The starting design is an 84-residue minibinder that rests its first helix and the following loop against the tRNA (guanine-N(7)-)-methyltransferase of a Poribacteria bacterium. All structures and binding effects described here are computed, and none has been measured.

Target sequence: MQCNIKKSTFDHYWQSLANPILANPTEKVSTALKTLDSLLNWENVFGNDHSVEIEVGSGKGKFLKESAQRNPKINYIGIERASKYFKRSCERLAKHNITTARVVYCDATYFLQKYVADQSVNAFHIYFPDPWPKKRHRKRRIFNNSIWISELVRTLNNKSGEIYIATDYKAYFCEIQELFDCHPTFEYCPLKSTETNYIQTNFEIKYRKQRRPIYRAVYIKP

Starting binder sequence: MKNKKLRRKKLKKIFKLGLGFGVLELFEEWDKKEGGLTEEELIKVVKKKAKKYLSPEQQKKIAENPEQFEENLKKLFKIFKEGE

In silico complex, binder last:
Amino acid sequence: MQCNIKKSTFDHYWQSLANPILANPTEKVSTALKTLDSLLNWENVFGNDHSVEIEVGSGKGKFLKESAQRNPKINYIGIERASKYFKRSCERLAKHNITTARVVYCDATYFLQKYVADQSVNAFHIYFPDPWPKKRHRKRRIFNNSIWISELVRTLNNKSGEIYIATDYKAYFCEIQELFDCHPTFEYCPLKSTETNYIQTNFEIKYRKQRRPIYRAVYIKP
Amino acid sequence: MKNKKLRRKKLKKIFKLGLGFGVLELFEEWDKKEGGLTEEELIKVVKKKAKKYLSPEQQKKIAENPEQFEENLKKLFKIFKEGE
């Protein structure tokens, strides 16, 4: 089964779309890209009733690909706001014939608000969110958006839903921890937070080569 | 007593009341203005800026029971004004 999304087809279809896009990279070209216009039903999207996990800022799709390969009975959604990364992640998923992952071209907060049902997500993976180090840009941080936390709470499964966080930026990590530590919905999970057998993103691999510290935390909705 | 401990106490109360943490930013911004806000001023500002601080689901719940929302804001205001 070969990828039906080609770079030239993607670029053409992209220019004609105004709405957020859901991609199934292993489908035929005519059905591989869909404009989002209503609330998603995961069973309809994936054709099965497996649990769904979301990576926020999926980048070039390394985590999505490797997670789907490791856990074939879990469905994955990657949300990516940068068109270049969205295209590259689609190419990667198609190249490796990953049928249990999809990628969404959309702002993450907007995607949760408009297209994700209550309590429908079993885990969020939020790795290396942009820290926007200049003070004038700090409002661009996803965790500085009050609505973001509310939408995570709403969409995360009430039965042990999980949030995985990693960053190399200590100050931002501490602010994120404060929000989750203070929210009555979440509990810090020490066992999973210290686990070393996890799939690394390209960013983590790069930062470890640079010998930068990596801060990780896992929170659960008990 | 450190500001971090008080901030965390206020943040926990905001979340327990089902409000967004942007309400804490409102209080901190106005606490810098000597005298702060009256209860009525806070309620007006939060209602005016609801889309910024409240999710669509929270806004729907407010429309269903606006008296409870105002009551929750009054409780929060008392905690913040007592400086405690």

In helix 1 of the binder, R7 forms a salt bridge with target E178, while R8, L11 and K12 gather around target C182, and L11 also reaches E178 and L179. Binder F15 lies against target C182, H183 and P184. In the loop, F21 covers target N144, N145, S146, I149 and L179, and the backbones of F21 and G22 hydrogen-bond to S146. Farther away, binder E57 rests on target R154, near the like charge of D118. Each variant is compared with the template, meaning the best design found up to that point.

The R7K, R8K, Q58E variant is likely to bind the target less avidly than the template, and no reliable pose emerges for it. In the template, both arginines meet target E178, R8 also touches C182, and Q58 in helix 4 only grazes S150. Lysine keeps the positive charge but lacks the broad, flat guanidinium group, which may matter here, although the three replacements cannot be judged separately.

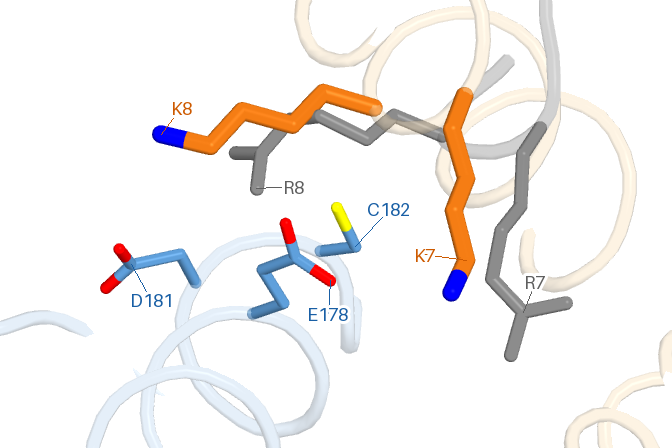
R7K and R8K near target E178, D181 and C182, with old side chains in gray, new ones in orange and target residues in blue. In every panel, a dashed line is a polar contact in that particular model; the text goes by what most predictions agree on, which may be fewer bonds.

G20N in the binder likely gives a far better binder than the template. Glycine at this loop position hardly meets target S146, whereas asparagine packs against it and hydrogen-bonds to its backbone. Binder R7 also settles against E178, while F21 loses its contact with I149. A small amide seems well suited to this polar edge of the site, and the variant becomes the template.

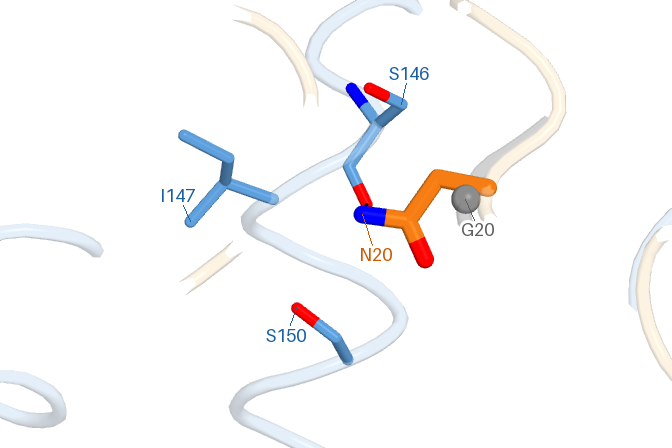
G20N beside target S146, I147 and S150.

Against that template, G22A is predicted to be stronger. Alanine, like the glycine before it, only brushes target S146, so direct contact does not explain the gain. Elsewhere, binder P56 moves from target Q113 to S150 and R154, K51 approaches the like charge of K114, and N20 loses its hydrogen bond to S146. The methyl group may restrict the loop and so adjust how the binder sits. G22A is carried forward.

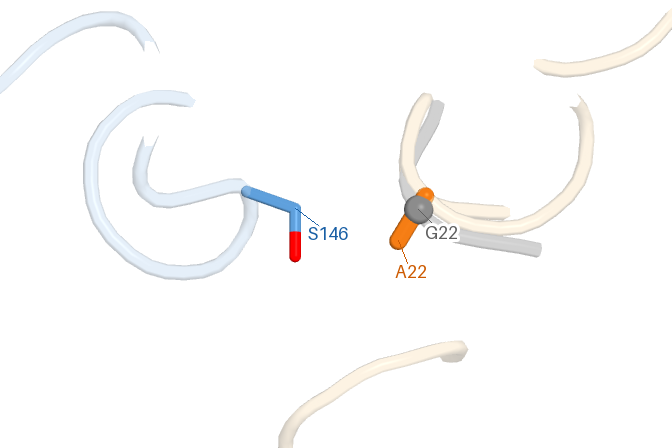
G22A beside target S146.

The L11K, K51D, Q58E variant probably binds far less strongly, and it cannot be placed on the target with confidence. K51D in helix 3 would remove the repulsion from target K114, and Q58 has no lasting contact to lose. L11, however, packs against target E178 and C182, and a charged group in that snug position is a plausible, though unisolated, cause of the loss.

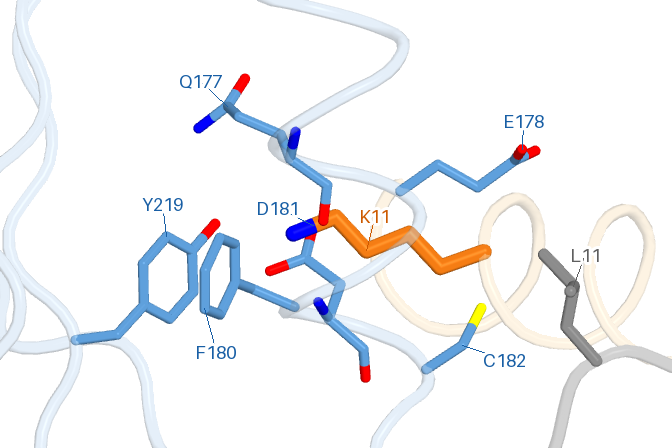
L11K, overlaid on the template's pose, near target E178, D181 and C182.

Predicted binding after Y53N is much weaker, with no dependable pose. Y53 lies in helix 3 and makes no steady contact with the target, so the interface offers no explanation. Exchanging a large ring for a small amide may disturb the binder's own packing in this template.

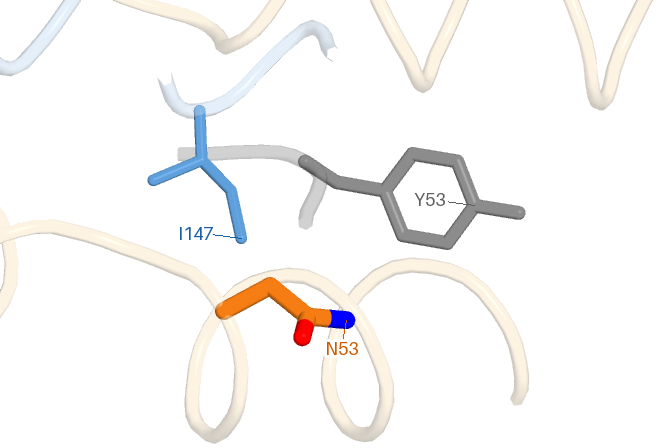
Y53N, overlaid on the template's pose, near target I147.

For the L24I variant, the interface with the target is expected to bind far worse, and the pose is again uncertain. L24, in helix 2, also lacks a steady target contact. Isoleucine is just as hydrophobic but branches closer to the backbone, so any effect is presumably one of shape within the binder.

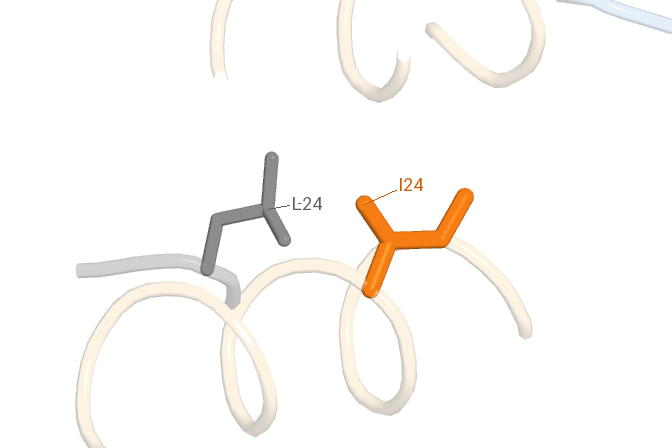
L24I, overlaid on the template's pose, with no target residue near enough to be drawn.

The F15T variant is likely to bind much less avidly than the template, and it finds no convincing pose. The phenyl ring at this helix 1 position spans target C182, H183 and P184. Threonine is shorter and partly polar, and it probably cannot cover a surface of sulfur and rings that suits a broad nonpolar partner.

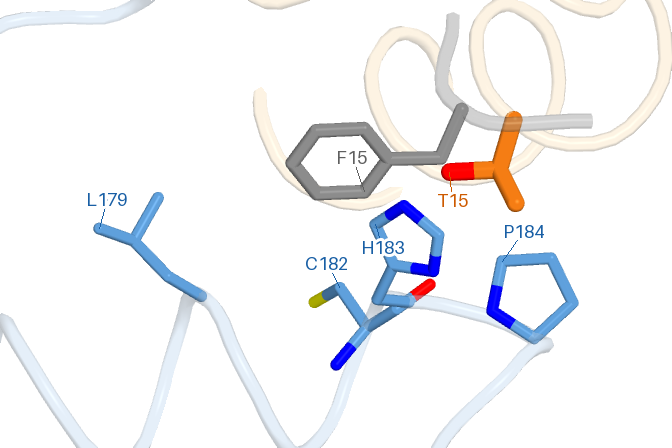
F15T, overlaid on the template's pose, facing target L179, C182, H183 and P184.

N20H likely makes a far poorer binder than the template, with no trustworthy placement. N20 packs against target S146. Histidine can also form hydrogen bonds, but its ring is larger and holds its polar atoms differently. Taken with the earlier glycine, this suggests that the position rewards a side chain of a particular size and geometry.

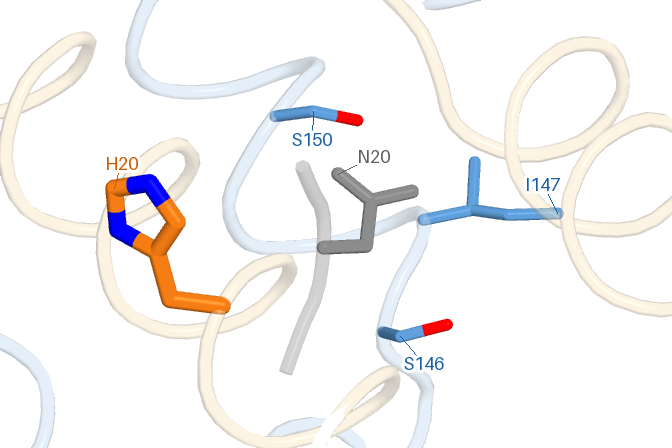
N20H, overlaid on the template's pose, near target S146, I147 and S150.

Compared with the template, K16E, P56G, E57H is computed to be weaker. Position 16 only skims target P184 with either charge. In helix 4, P56 packs on target S150 and R154, whereas glycine merely grazes Q113. H57 gains contacts that E57 lacks in the template, hydrogen-bonding to R154 and to the backbone of Q113. Binder S55 also bonds to target E151, and K51 leaves K114. These apparent gains may be outweighed by the loss of proline's packing and rigidity, but no replacement is tested alone.

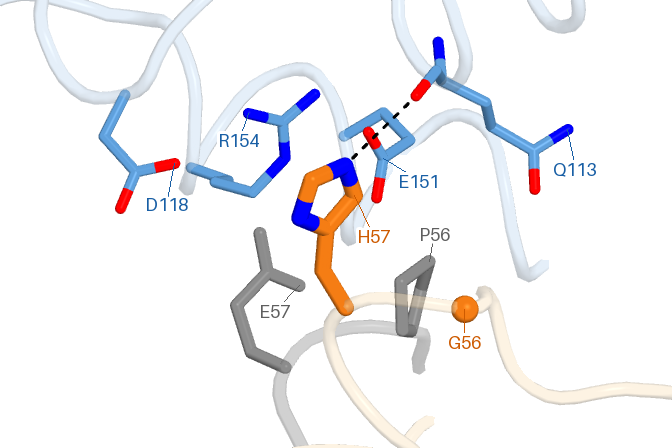
P56G and E57H near target Q113, D118, E151 and R154, with the template overlaid on the new pose.

The R7S variant probably binds far less strongly, and its position on the target is unresolved. R7 both lies along target E178 and pairs with its carboxylate. Serine has neither the reach nor the charge to do so, which points to this contact as an anchor for helix 1.

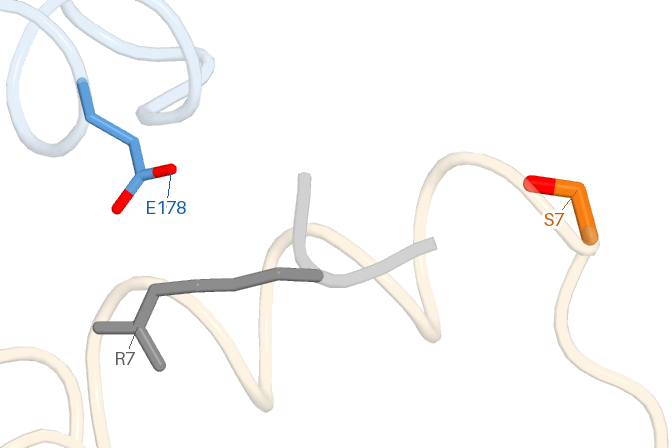
R7S, overlaid on the template's pose, opposite target E178.

Modelled binding after L24I, Y53N, F77W is stronger, and the binder shifts on the target. Previously without steady contacts, position 24 now packs its isoleucine against target N144, N145, S146 and I149 and bonds to S146 through its backbone, while N53 meets target I147. F21 gives up N144 through S146, so I24 effectively takes over its place. The backbone of binder V23 also bonds to S146, and N20 now packs on target S150 and hydrogen-bonds to H183.

Position 77, in helix 5, stays clear of the target with either side chain. L24I and Y53N are each strongly unfavorable alone in the predictions, so the gain depends on the combination. The larger tryptophan may help the binder repack, but its share is not isolated. All three replacements enter the template.

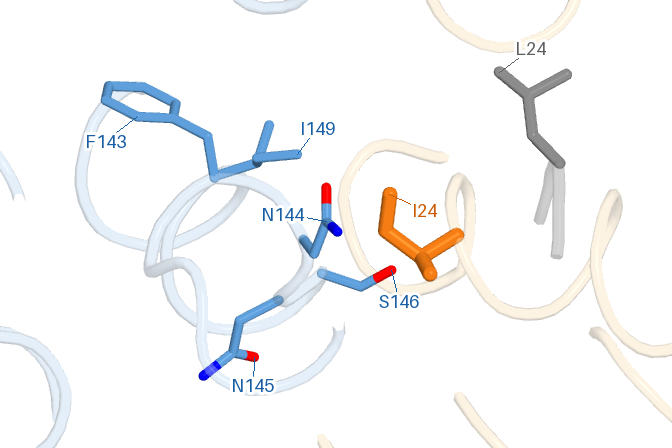
L24I against target F143, N144, N145, S146 and I149, with the previous template overlaid on the new pose.

For the K12R, F15S, E28F variant, the interface is predicted to bind far worse, and no pose is well supported. In the template, K12 rests on target C182, E28 in helix 2 scarcely reaches K139, and F15 covers L179 as well as C182, H183 and P184. Removing that ring is the likeliest cause, given the result with threonine, though the other replacements may contribute.

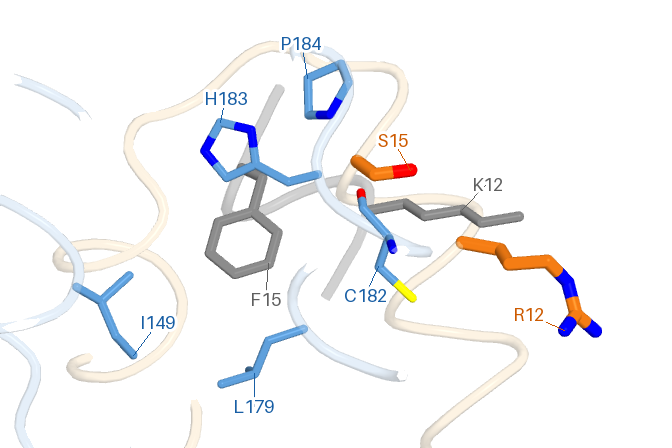
F15S and K12R, overlaid on the template's pose, near target L179, C182, H183 and P184.

The R7I, L11K, F21G variant is likely to bind far less avidly than the template and has no reliable placement. Isoleucine cannot keep the salt bridge to target E178, and lysine puts a charge where L11 packs against E178 and C182. F21 now only brushes S146 and S150, but glycine could loosen the loop. Any of these might account for the loss.

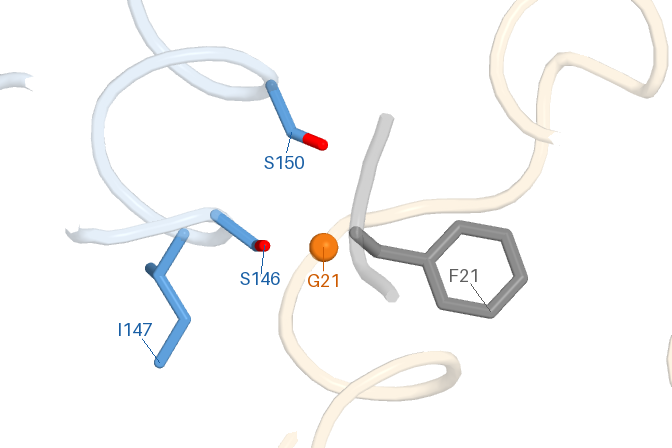
F21G near target S146, I147 and S150.

R8K, F15Y, V23P likely yields a much poorer binder than the template, without a credible pose. Lysine alters the side chain lying on target E178 and C182, and tyrosine adds a hydroxyl to the ring facing L179 and C182 through P184. At position 23, where the backbone bonds to target S146, proline removes the amide hydrogen and constrains the chain. The individual effects remain unknown.

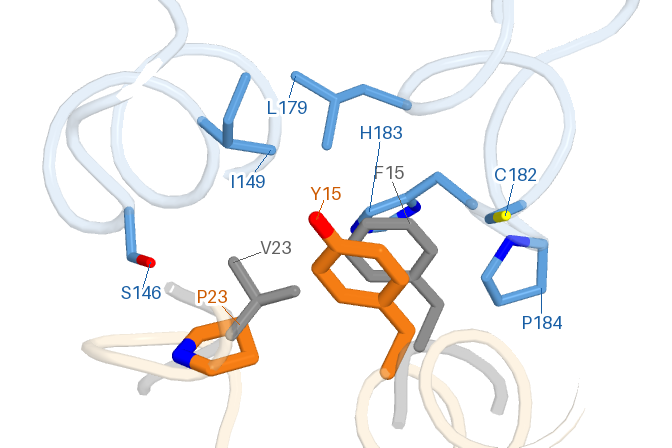
F15Y and V23P near target S146, I149, L179, C182, H183 and P184.

Set against the template, R7V, R8K, A22L is predicted to be far weaker, and its pose is indeterminate. Valine forfeits the charge pairing with target E178, while lysine again changes the packing on E178 and C182. Leucine adds bulk to the loop where alanine just touches S146. The result agrees with R7S, so it says little about the other two positions.

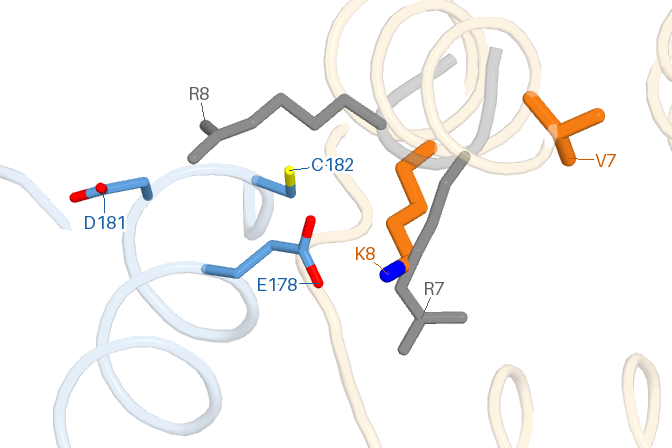
R7V and R8K, overlaid on the template's pose, near target E178, D181 and C182.

The K52E variant probably binds much less strongly, and the binder changes position. Neither lysine nor glutamate at this helix 3 site holds a steady target contact, so contacts do not explain the result. The charge reversal may act through the binder's own structure or through longer-range electrostatics.

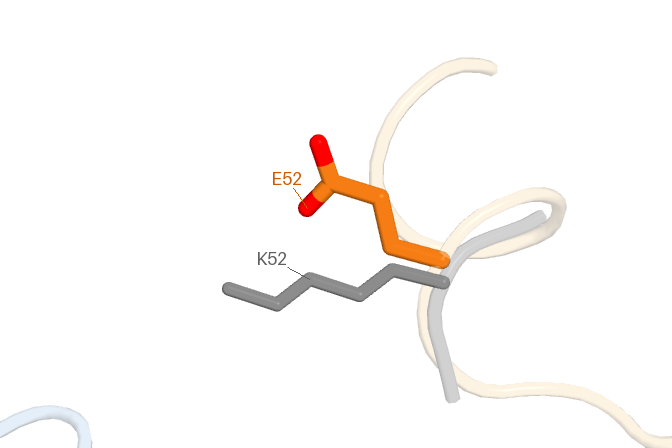
K52E, with the template overlaid on the new pose and no target residue near enough to be drawn.

Computed binding after L11M, N20D, F21Y is far weaker, and the pose moves. Methionine only grazes target C182, where leucine packs on both E178 and C182. Aspartate loses asparagine's contact with S150 and its hydrogen bond to H183, perhaps because a carboxylate cannot donate one. Y21 picks up packing on target H183, but binder R7 no longer packs on E178, and I24 withdraws from N145 and S146. The loosening extends across the site and cannot be assigned to one replacement.

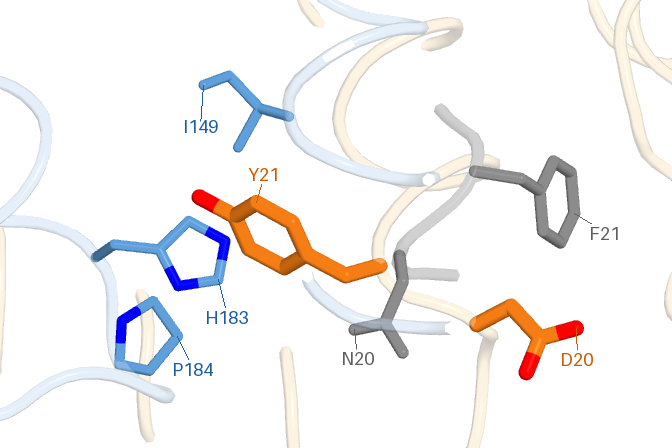
N20D and F21Y near target I149, H183 and P184, with the template overlaid on the new pose.

The best design overall carries G20N, G22A, L24I, Y53N and F77W. It is predicted to bind far better than the starting design, with a confidently modelled interface.

Final binder sequence: MKNKKLRRKKLKKIFKLGLNFAVIELFEEWDKKEGGLTEEELIKVVKKKAKKNLSPEQQKKIAENPEQFEENLKKLWKIFKEGE

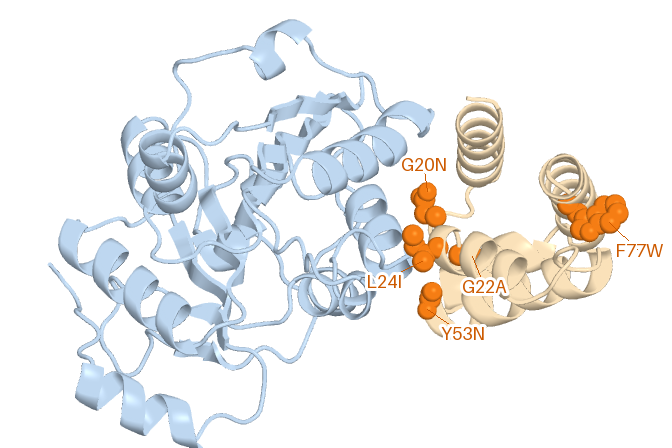
The final complex, with the target in pale blue, the binder in pale orange and side chains that differ from the start as orange spheres.

The predictions favor a binder that holds two neighboring patches of this target. At the patch running from E178 to P184, they favor a long, positive arginine at binder position 7 to pair with E178, and a broad nonpolar ring at position 15 to cover L179, C182, H183 and P184. R8, L11 and K12 complete the packing around C182, although their replacements are seen only in combinations.

At the patch running from target N144 to S150, the predictions favor a small neutral amide at binder position 20, reaching S150 and H183, and alanine over glycine at 22. Target S146 takes hydrogen bonds from binder E25 and the backbones of V23 and I24. Hydrophobic I24 lies across this patch and N53 meets target I147, but these two are favored only as a set with W77.

The changes to avoid, on the same computed evidence, are a short polar side chain at 7 or 15, histidine at 20, glutamate at 52, and L24I or Y53N alone. Lysine at 8 or 11, aspartate at 20 and proline at 23 are suspect, with less certainty because each appears only alongside other replacements.